# Substitutions in a nanobody designed against a BrnT family toxin

The starting design was a nanobody (VHH) that lay across strands and helices of a bacterial BrnT family toxin, using its CDR loops and part of its framework. Nothing was measured experimentally: all structures and binding outcomes were computed.

Target sequence: MRITFDPTKRDKTLSERGLDFDDAALIFAGVTLEVEDTRKDYDEMRVICYGLLEGRMIVVGYTPRGADRHVFSMRKANEREQKRIAPLLKV

Starting nanobody: QVQLVESGGGVVQPGRSLRLSCAASGFSVSKSYMGWYRQAPGKQRELVASITKVFGPTNYADSVKGRFTISRDNSKNTMYLQMNSLKPEDTAVYYCATVELEYGEVEPYWGQGTQVTVSS

Structure prediction before any mutation:
């Protein structure tokens, strides 16, 4: 499975949030919880993925493209998400 | 409304098998994250096995790999956990769980649980 992304969005997210889209591969390699984002009729399927990076809960937005995952968003989970989702990610 | 009802628990001898069922309503098991969790007395609830909707593989806790198999039957809107070669350490209340996207956030839903006891 390969990660792709828009370099401009990657650089902006890295500079503003300290999160590197390249690290999504580490998140995807661990235990994850995914849900399809059906809030809008997007041009492509969008997936919201909760996982762990260095013990921190990170939320990754991506679009599946064949065997690839195109990452368009990365952020830290907020406190409510951490409390509600952490039990679902523990092994 | 989302509802999950577990069944199939019981008391069995070590080395035997059980199949747990999670009957779902209010959503489609084929379109949602589904997971089996367990909680032994005095312990935290832990993930046993999960199926993700999109590209994620099935996940298994290391302690159950090779012994347990998660599956779903979309026509019955039901998820299963086939538990083979059961050990006393597998004794726990087993829960199924799903999530829905609500107001931009993921909201978990839990079943009531089914007891599995493995003892001589």
């Amino acid at each position: 499975m390969r990660i792709t992304f828009d370099p401009t969005k990657r650089d902006k997210t890295l500079s503003e949030r300290g999160l590197d889209f390249d690290d999504a591969a580490l998140i995807f390699a661990g235990v994850t919880l995914e849900v399809e984002d059906t809030r809008k009729d997007y041009d492509e399927m969008r997936v919201i993925c909760y996982g762990l990076l260095e013990g921190r809960m990170i939320v990754v937005g991506y679009t599946p493209r064949g065997a690839d995952r195109h990452v368009f968003s990365m952020r830290k989970a907020n406190e409510r998400e951490q409390k509600r989702i952490a039990p679902l990610l523990k092994v | 409304q989302v509802q999950l009802v577990e069944s199939g628990g019981g008391v069995v001898q070590p080395g035997r098998s059980l199949r747990l069922s999670c009957a779902a309503s209010g959503f489609s098991v084929s379109k949602s994250y589904m997971g089996w969790y367990r909680q032994a007395p005095g312990k935290q609830r832990e993930l046993v096995a999960s199926i993700t909707k999109v590209f994620g593989p099935t996940n298994y806790a290391d302690s159950v790999k090779g012994r347990f198999t998660i599956s779903r039957d979309n026509s019955k809107n039901t998820m299963y956990l086939q538990m083979n070669s059961l050990k006393p350490e597998d004794t726990a209340v087993y829960y199924c769980a799903t999530v829905e996207l609500e107001y931009g956030e993921v909201e978990p839903y839990w079943g009531q649980g089914t007891q599995v006891t493995v003892s001589s």

Numbering ran sequentially along each chain, not by an antibody scheme. Binder Tyr33 (CDR1) and Val99 (CDR3) rested on target Leu33. In CDR2, Lys53 paired with target Glu36, while Val54 and Phe55 lay against target Pro64. In CDR3, Leu101 and Val106 covered a patch including target Ile48, Tyr50 and Ile85, and Glu105, Glu107 and Pro108 faced the helical stretch bearing target Arg80 and Arg84. Framework Tyr37 and Trp110 met target Leu88.

Each variant was made from, and compared with, the best design so far, called the incumbent.

1. The p.Leu101Glu, p.Gly104Ala and p.Val106Ala variant showed poorer predicted binding. In the incumbent's CDR3, Leu101 had leaned on target Asp37, Arg39 and Ile48, Val106 had met target Tyr50 and Ile85, and Gly104 had only grazed target Arg39. The variant could not be placed reliably. Loss of hydrophobic surface was a plausible cause, though no single substitution could be blamed.

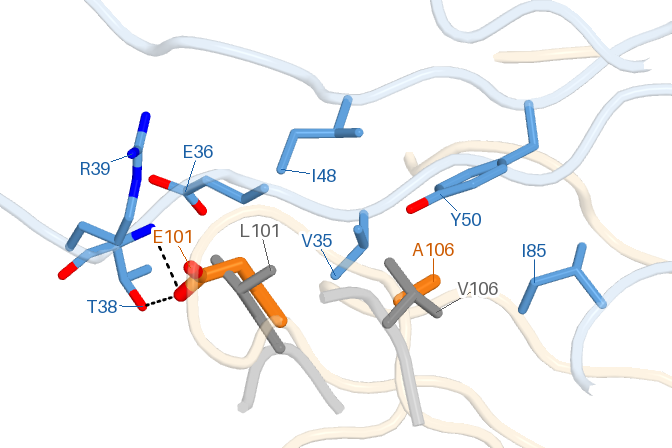
The p.Leu101Glu and p.Val106Ala sites near target Arg39, Ile48, Tyr50 and Ile85, with old side chains gray, new ones orange and target residues blue. In every panel, a dashed line is a polar contact in that particular model; the text follows the consensus of the predictions, so the two can differ.

2. With p.Gly56Gln included, the binder was predicted to track the incumbent closely. Gly56 in CDR2 had skimmed target Glu34 and Arg69, and glutamine found no lasting partner. Binder Lys53 stopped packing against target Glu36, and binder Phe55 lost its backbone hydrogen bond to target Arg69, at no evident cost. Glycine was kept.

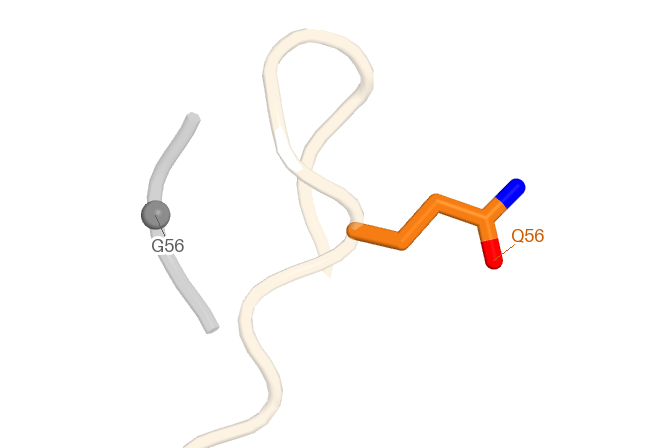
The p.Gly56Gln site, with the old binder laid onto the new pose and no target residue near enough to draw.

3. According to the structural model, p.Val106Glu decreased binding to the target. The CDR3 valine had nestled against target Tyr50 and Ile85, whereas the variant had no dependable pose. A carboxylate would probably shed water on this largely nonpolar patch with little compensation. The starting design remained the incumbent.

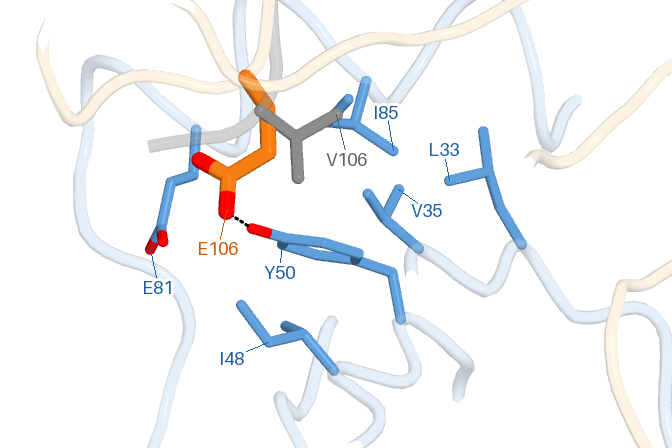
The p.Val106Glu site with target Val35, Ile48, Tyr50, Glu81 and Ile85.

4. The predicted outcome for p.Glu107Ile, relative to the incumbent, was a gain. The CDR3 glutamate had formed salt bridges with target Arg80 and Arg84; isoleucine instead lay against Arg84. Exposed salt bridges often contribute little net energy, so covering the arginine's hydrocarbon stem may have been worth more. The gain came even though binder Lys53 let go of target Glu36 and binder Val54 left target Pro64. The substitution was carried forward.

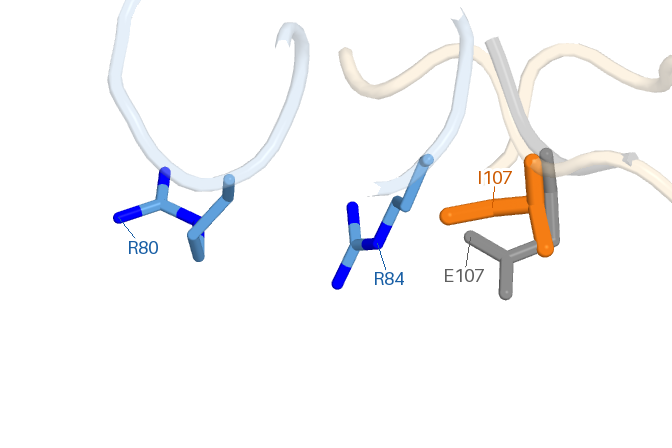
The p.Glu107Ile site with target Arg80 and Arg84.

5. The p.Pro108Arg variant showed far poorer predicted binding. The compact proline ring in CDR3 had fitted against target Arg84 and Leu88, and with arginine no trustworthy arrangement emerged. The substitution may have both loosened the loop and brought a long, positive side chain up to an already basic helix.

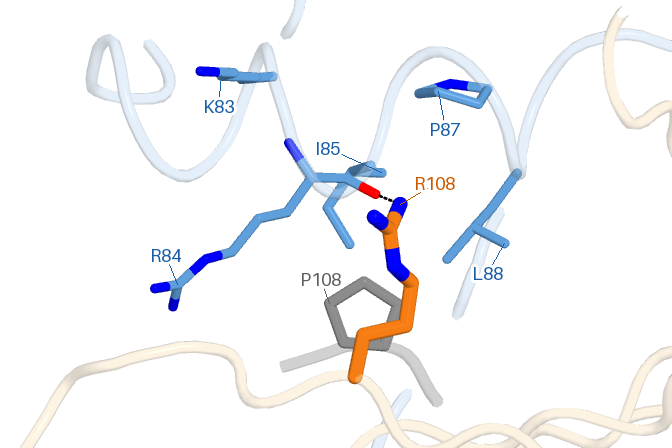
The p.Pro108Arg site with target Lys83, Arg84 and Leu88.

6. With p.Tyr33Glu, p.Phe55Val and p.Ile107Tyr included, the binder was expected to underperform the incumbent. The new side chains, one in each CDR, kept their respective target partners, Leu33, Pro64 and Arg84. Binder Lys53 regained its salt bridge to target Glu36, and the binder's Val106 backbone hydrogen-bonded to target Arg84, but framework Tyr37 lost its bond to the backbone of target Leu88. Removing aromatic rings may have thinned the packing, although the individual effects were not separable.

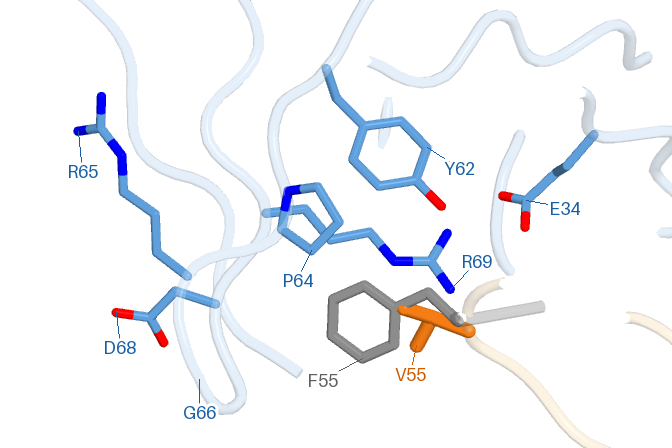
The p.Phe55Val site with target Tyr62, Pro64 and Arg69.

7. In the model, p.Tyr33Leu sharply decreased binding. The CDR1 tyrosine had covered target Leu33, and the variant's position on the toxin was uncertain. Because leucine is also hydrophobic, the result suggested that this site needed the breadth or shape of the tyrosine ring as well as nonpolar character.

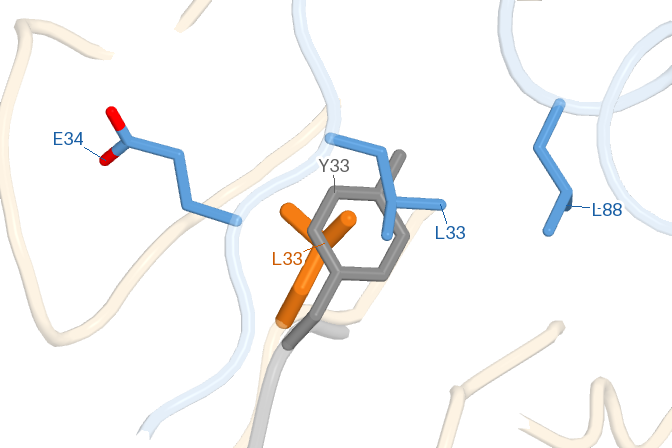
The binder's p.Tyr33Leu site with target Leu33, Glu34 and Leu88.

8. Against the incumbent, the computed outcome for p.Gly104Tyr was a wash. Glycine in CDR3 had scarcely reached target Arg39, while tyrosine settled against it. The loop evidently had room for a ring, but the added contact brought no clear benefit, and the substitution was not retained.

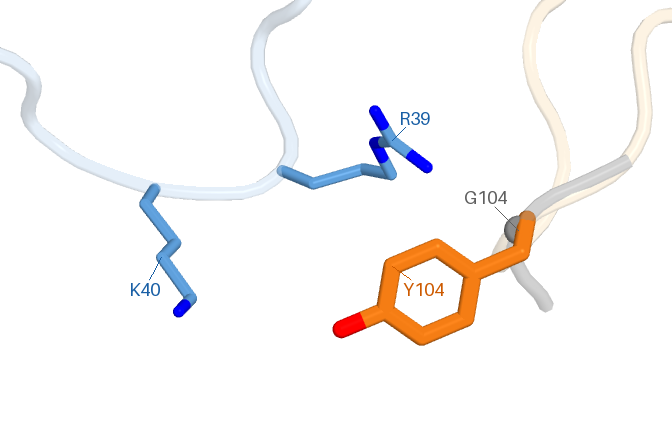
The p.Gly104Tyr site with target Arg39 and Lys40.

9. The p.Phe55Tyr, p.Leu101Glu and p.Glu105Gln variant showed poorer modelled binding. Binder residue 55 exchanged contact with target Pro64 for a backbone hydrogen bond to target Arg69. Residue 101 gave up packing against target Asp37, Arg39 and Ile48 for a hydrogen bond to target Thr38. At 105, salt bridges to target Arg80 and Arg84 became a hydrogen bond to Arg84. Together, the new polar contacts apparently failed to repay the lost packing and charge pairing.

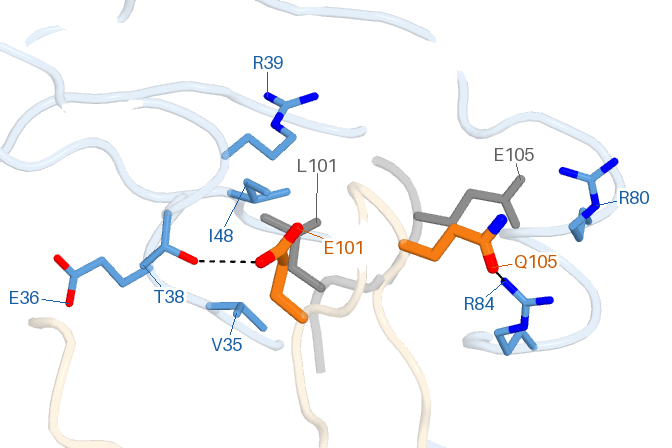
The p.Leu101Glu and p.Glu105Gln sites with target Thr38, Ile48, Arg80 and Arg84.

10. With p.Glu100Gln included, the binder was predicted to outbind the incumbent. Neither side chain at this CDR3 position held a persistent contact with the target, although neighbouring Leu101 shifted from target Ile48 to Thr38. The contacts did not explain the gain; removing the charge may have acted indirectly on the loop. The variant became the incumbent, carrying Gln100 alongside Ile107.

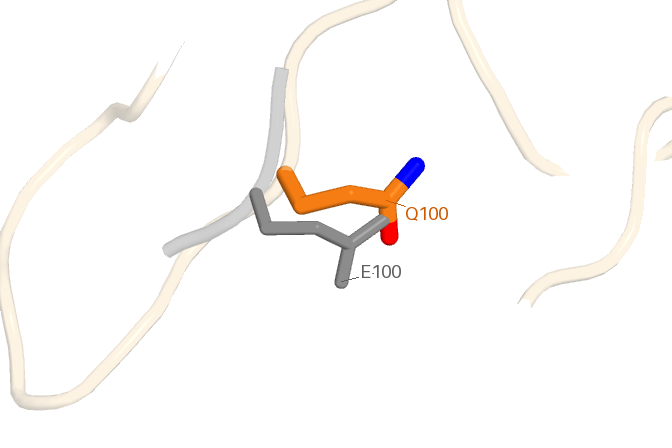
The p.Glu100Gln site, with no target residue close enough to draw.

11. According to the model, p.Pro57Asp, p.Leu101Arg and p.Gly104Trp together greatly decreased binding. In CDR2, Asp57 turned a marginal contact with target Arg69 into a salt bridge, while Trp104 in CDR3, like glycine, only brushed target Arg39. Where binder Leu101 had rested on target Asp37, Thr38 and Arg39, arginine paired with Asp37 but came close to the positive Arg39. That repulsion, along with binder Ile107 leaving target Arg84, may have outweighed the salt bridges and some added CDR2 packing.

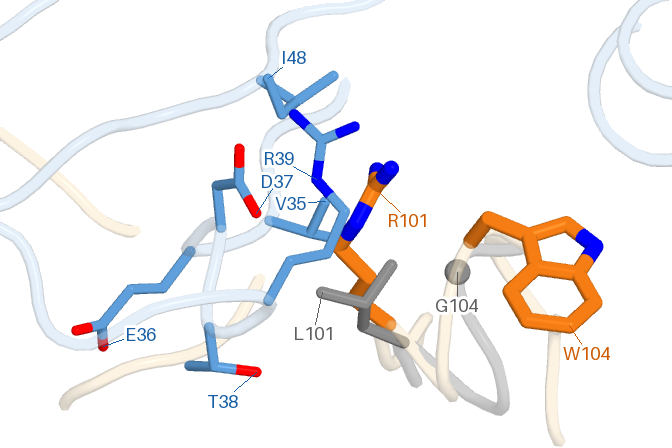
The p.Leu101Arg and p.Gly104Trp sites with target Asp37, Thr38 and Arg39.

12. The predicted outcome for p.Pro57Val was roughly a tie with the incumbent. Valine, like proline, stayed at the fringe of target Arg69. Binder Leu47, Thr52 and Val54 picked up contacts with target Val31, Glu34 and Pro64, respectively, without a clear advantage. Proline was kept.

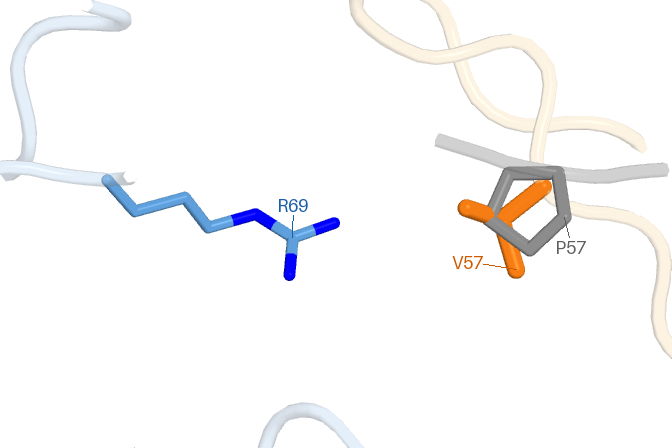
The p.Pro57Val site with target Arg69.

13. The p.Pro108Gln variant showed much poorer computed binding. Proline had sat against target Arg84 and Leu88, and the variant yielded no convincing pose. Since neutral glutamine fared very poorly, as arginine had, charge repulsion alone could not account for this position. The ring's close fit or its restraint on the backbone was the likelier requirement.

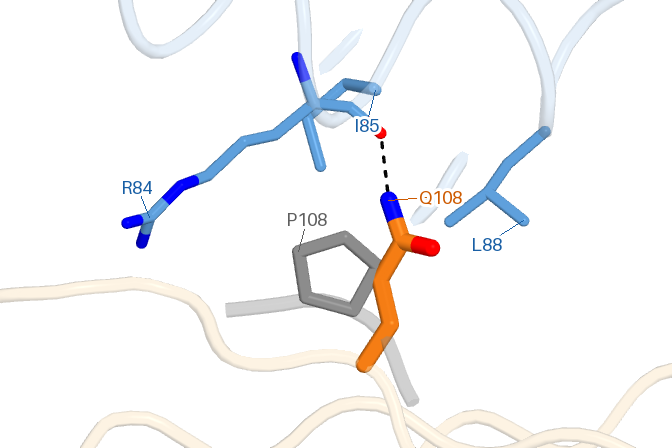
The p.Pro108Gln site with target Arg84, Ile85 and Leu88.

14. With p.Tyr33Arg included, the binder was expected to fall far short of the incumbent. Arginine still lay against target Leu33, as tyrosine had, so the contacts alone did not explain the loss. Taken with the leucine variant, the result suggested that a flat aromatic face suited this strand better than a branched or flexible chain.

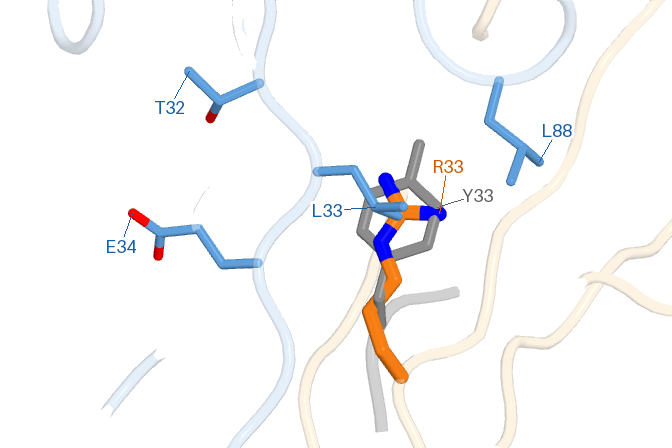
The binder's p.Tyr33Arg site with target Thr32, Leu33, Glu34 and Leu88.

15. In the model, p.Leu101Ile, p.Glu105Asp and p.Ile107Leu decreased binding by a wide margin. Binder Ile101 kept target Asp37 and Arg39 but traded Thr38 for Val35. The shorter Asp105 paired with target Arg84 but no longer Arg80, and Leu107 stayed on Arg84. Binder Val99 gained target Ile85, while binder Val106 and Pro108 lost target Val35 and Leu88, respectively, and framework Leu47 lost its backbone hydrogen bond with target Lys90. These chemically conservative CDR3 changes seemed jointly to unsettle the wider fit.

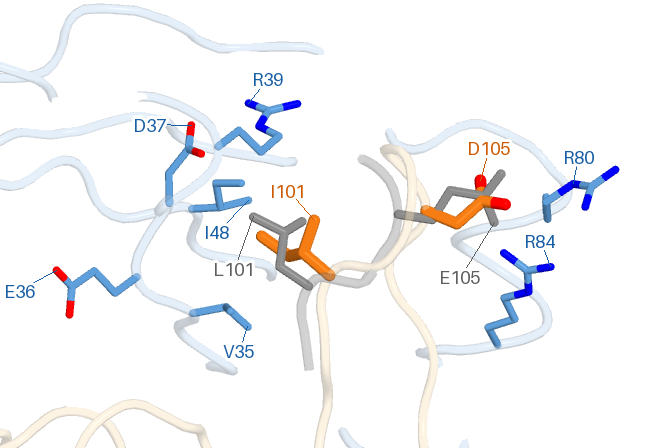
The p.Leu101Ile and p.Glu105Asp sites with target Val35, Asp37, Arg39, Arg80 and Arg84.

16. Relative to the incumbent, the predicted outcome for p.Phe55Lys, p.Leu101Tyr and p.Val106Tyr was a large loss. Binder Phe55 had touched target Met45, Leu101 had lain along target Asp37 to Arg39, and Val106 had met target Val35 and Tyr50. The new contacts could not be assigned with confidence. Crowding by the tyrosines and a charge at a nonpolar contact were both possible causes.

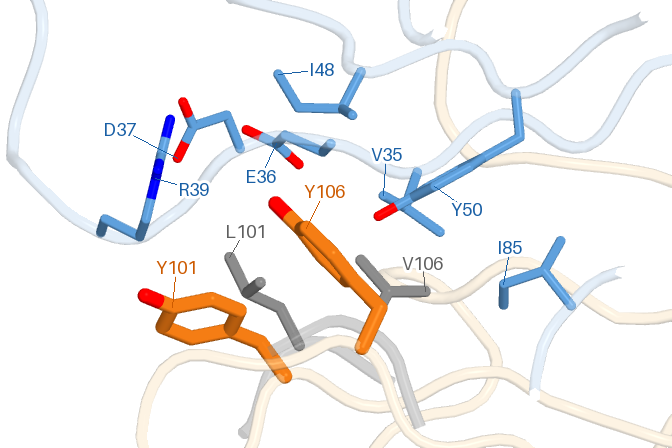
The p.Val106Tyr and p.Leu101Tyr sites with target Val35, Asp37, Arg39 and Tyr50.

17. The p.Lys53Met, p.Phe55Trp and p.Thr98Ser variant showed better predicted binding. In CDR2, Met53 replaced a salt bridge to target Glu36 with packing against Glu36 and Met45. Where phenylalanine had touched target Met45, Trp55 spread over target Pro64, Ala67 and Arg69 and hydrogen-bonded to target Tyr62. Ser98 in CDR3, like threonine, made no stable contact. Binder Val54 regained target Pro64, and binder Asn59 hydrogen-bonded to the backbone of target Gly30 and Thr32. Fuller seating of CDR2 probably helped, though no substitution was tested alone. All three were kept.

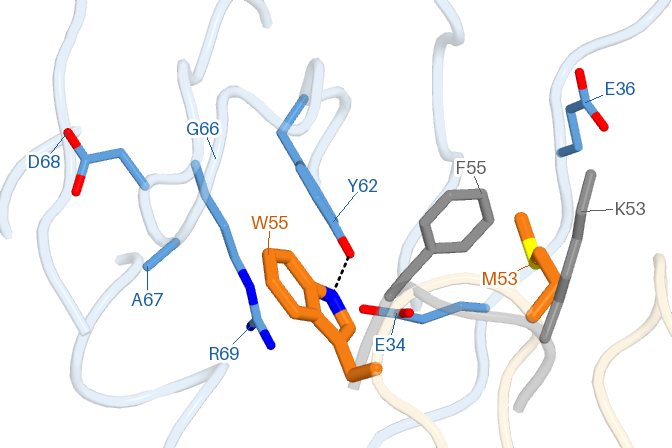
The p.Phe55Trp and p.Lys53Met sites with target Glu36, Tyr62, Ala67 and Arg69.

Variant 17 was the best of the series, with predicted binding far better than the start and a confidently modelled interface. It carried p.Lys53Met, p.Phe55Trp, p.Thr98Ser, p.Glu100Gln and p.Glu107Ile.

Final nanobody: QVQLVESGGGVVQPGRSLRLSCAASGFSVSKSYMGWYRQAPGKQRELVASITMVWGPTNYADSVKGRFTISRDNSKNTMYLQMNSLKPEDTAVYYCASVQLEYGEVIPYWGQGTQVTVSS

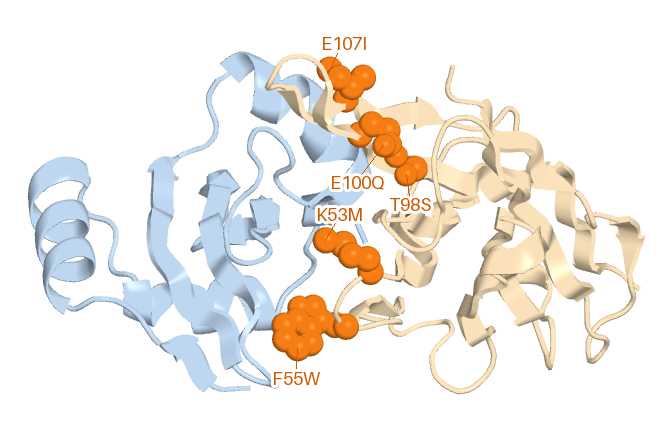
The whole final complex, with the target pale blue, the binder pale orange and side chains differing from the start as orange spheres.

Overall, the predictions favored closely fitted, mostly nonpolar side chains, even against charged target residues. Single substitutions gave the clearest support to an aromatic Tyr33 over target Leu33, a small hydrophobic Val106 at target Val35 and Tyr50, isoleucine over glutamate at 107 beside target Arg84, and a rigid Pro108 against target Arg84 and Leu88. Neutral glutamine was preferred at binder position 100 despite lacking a steady contact.

Combined substitutions more tentatively favored binder Leu101 along target Asp37 and Arg39, a Glu105 long enough to bridge target Arg80 and Arg84, and Met53 with a broad Trp55 in CDR2. Framework Tyr37, Leu47 and Trp110 contacted the target's C-terminal region but were never varied. The predictions disfavored the replacements tried for binder Tyr33 and Pro108, an acid at 106, and combinations that put charge or a different shape at 101. Single changes at the peripheral positions 56, 57 and 104 offered no clear advantage.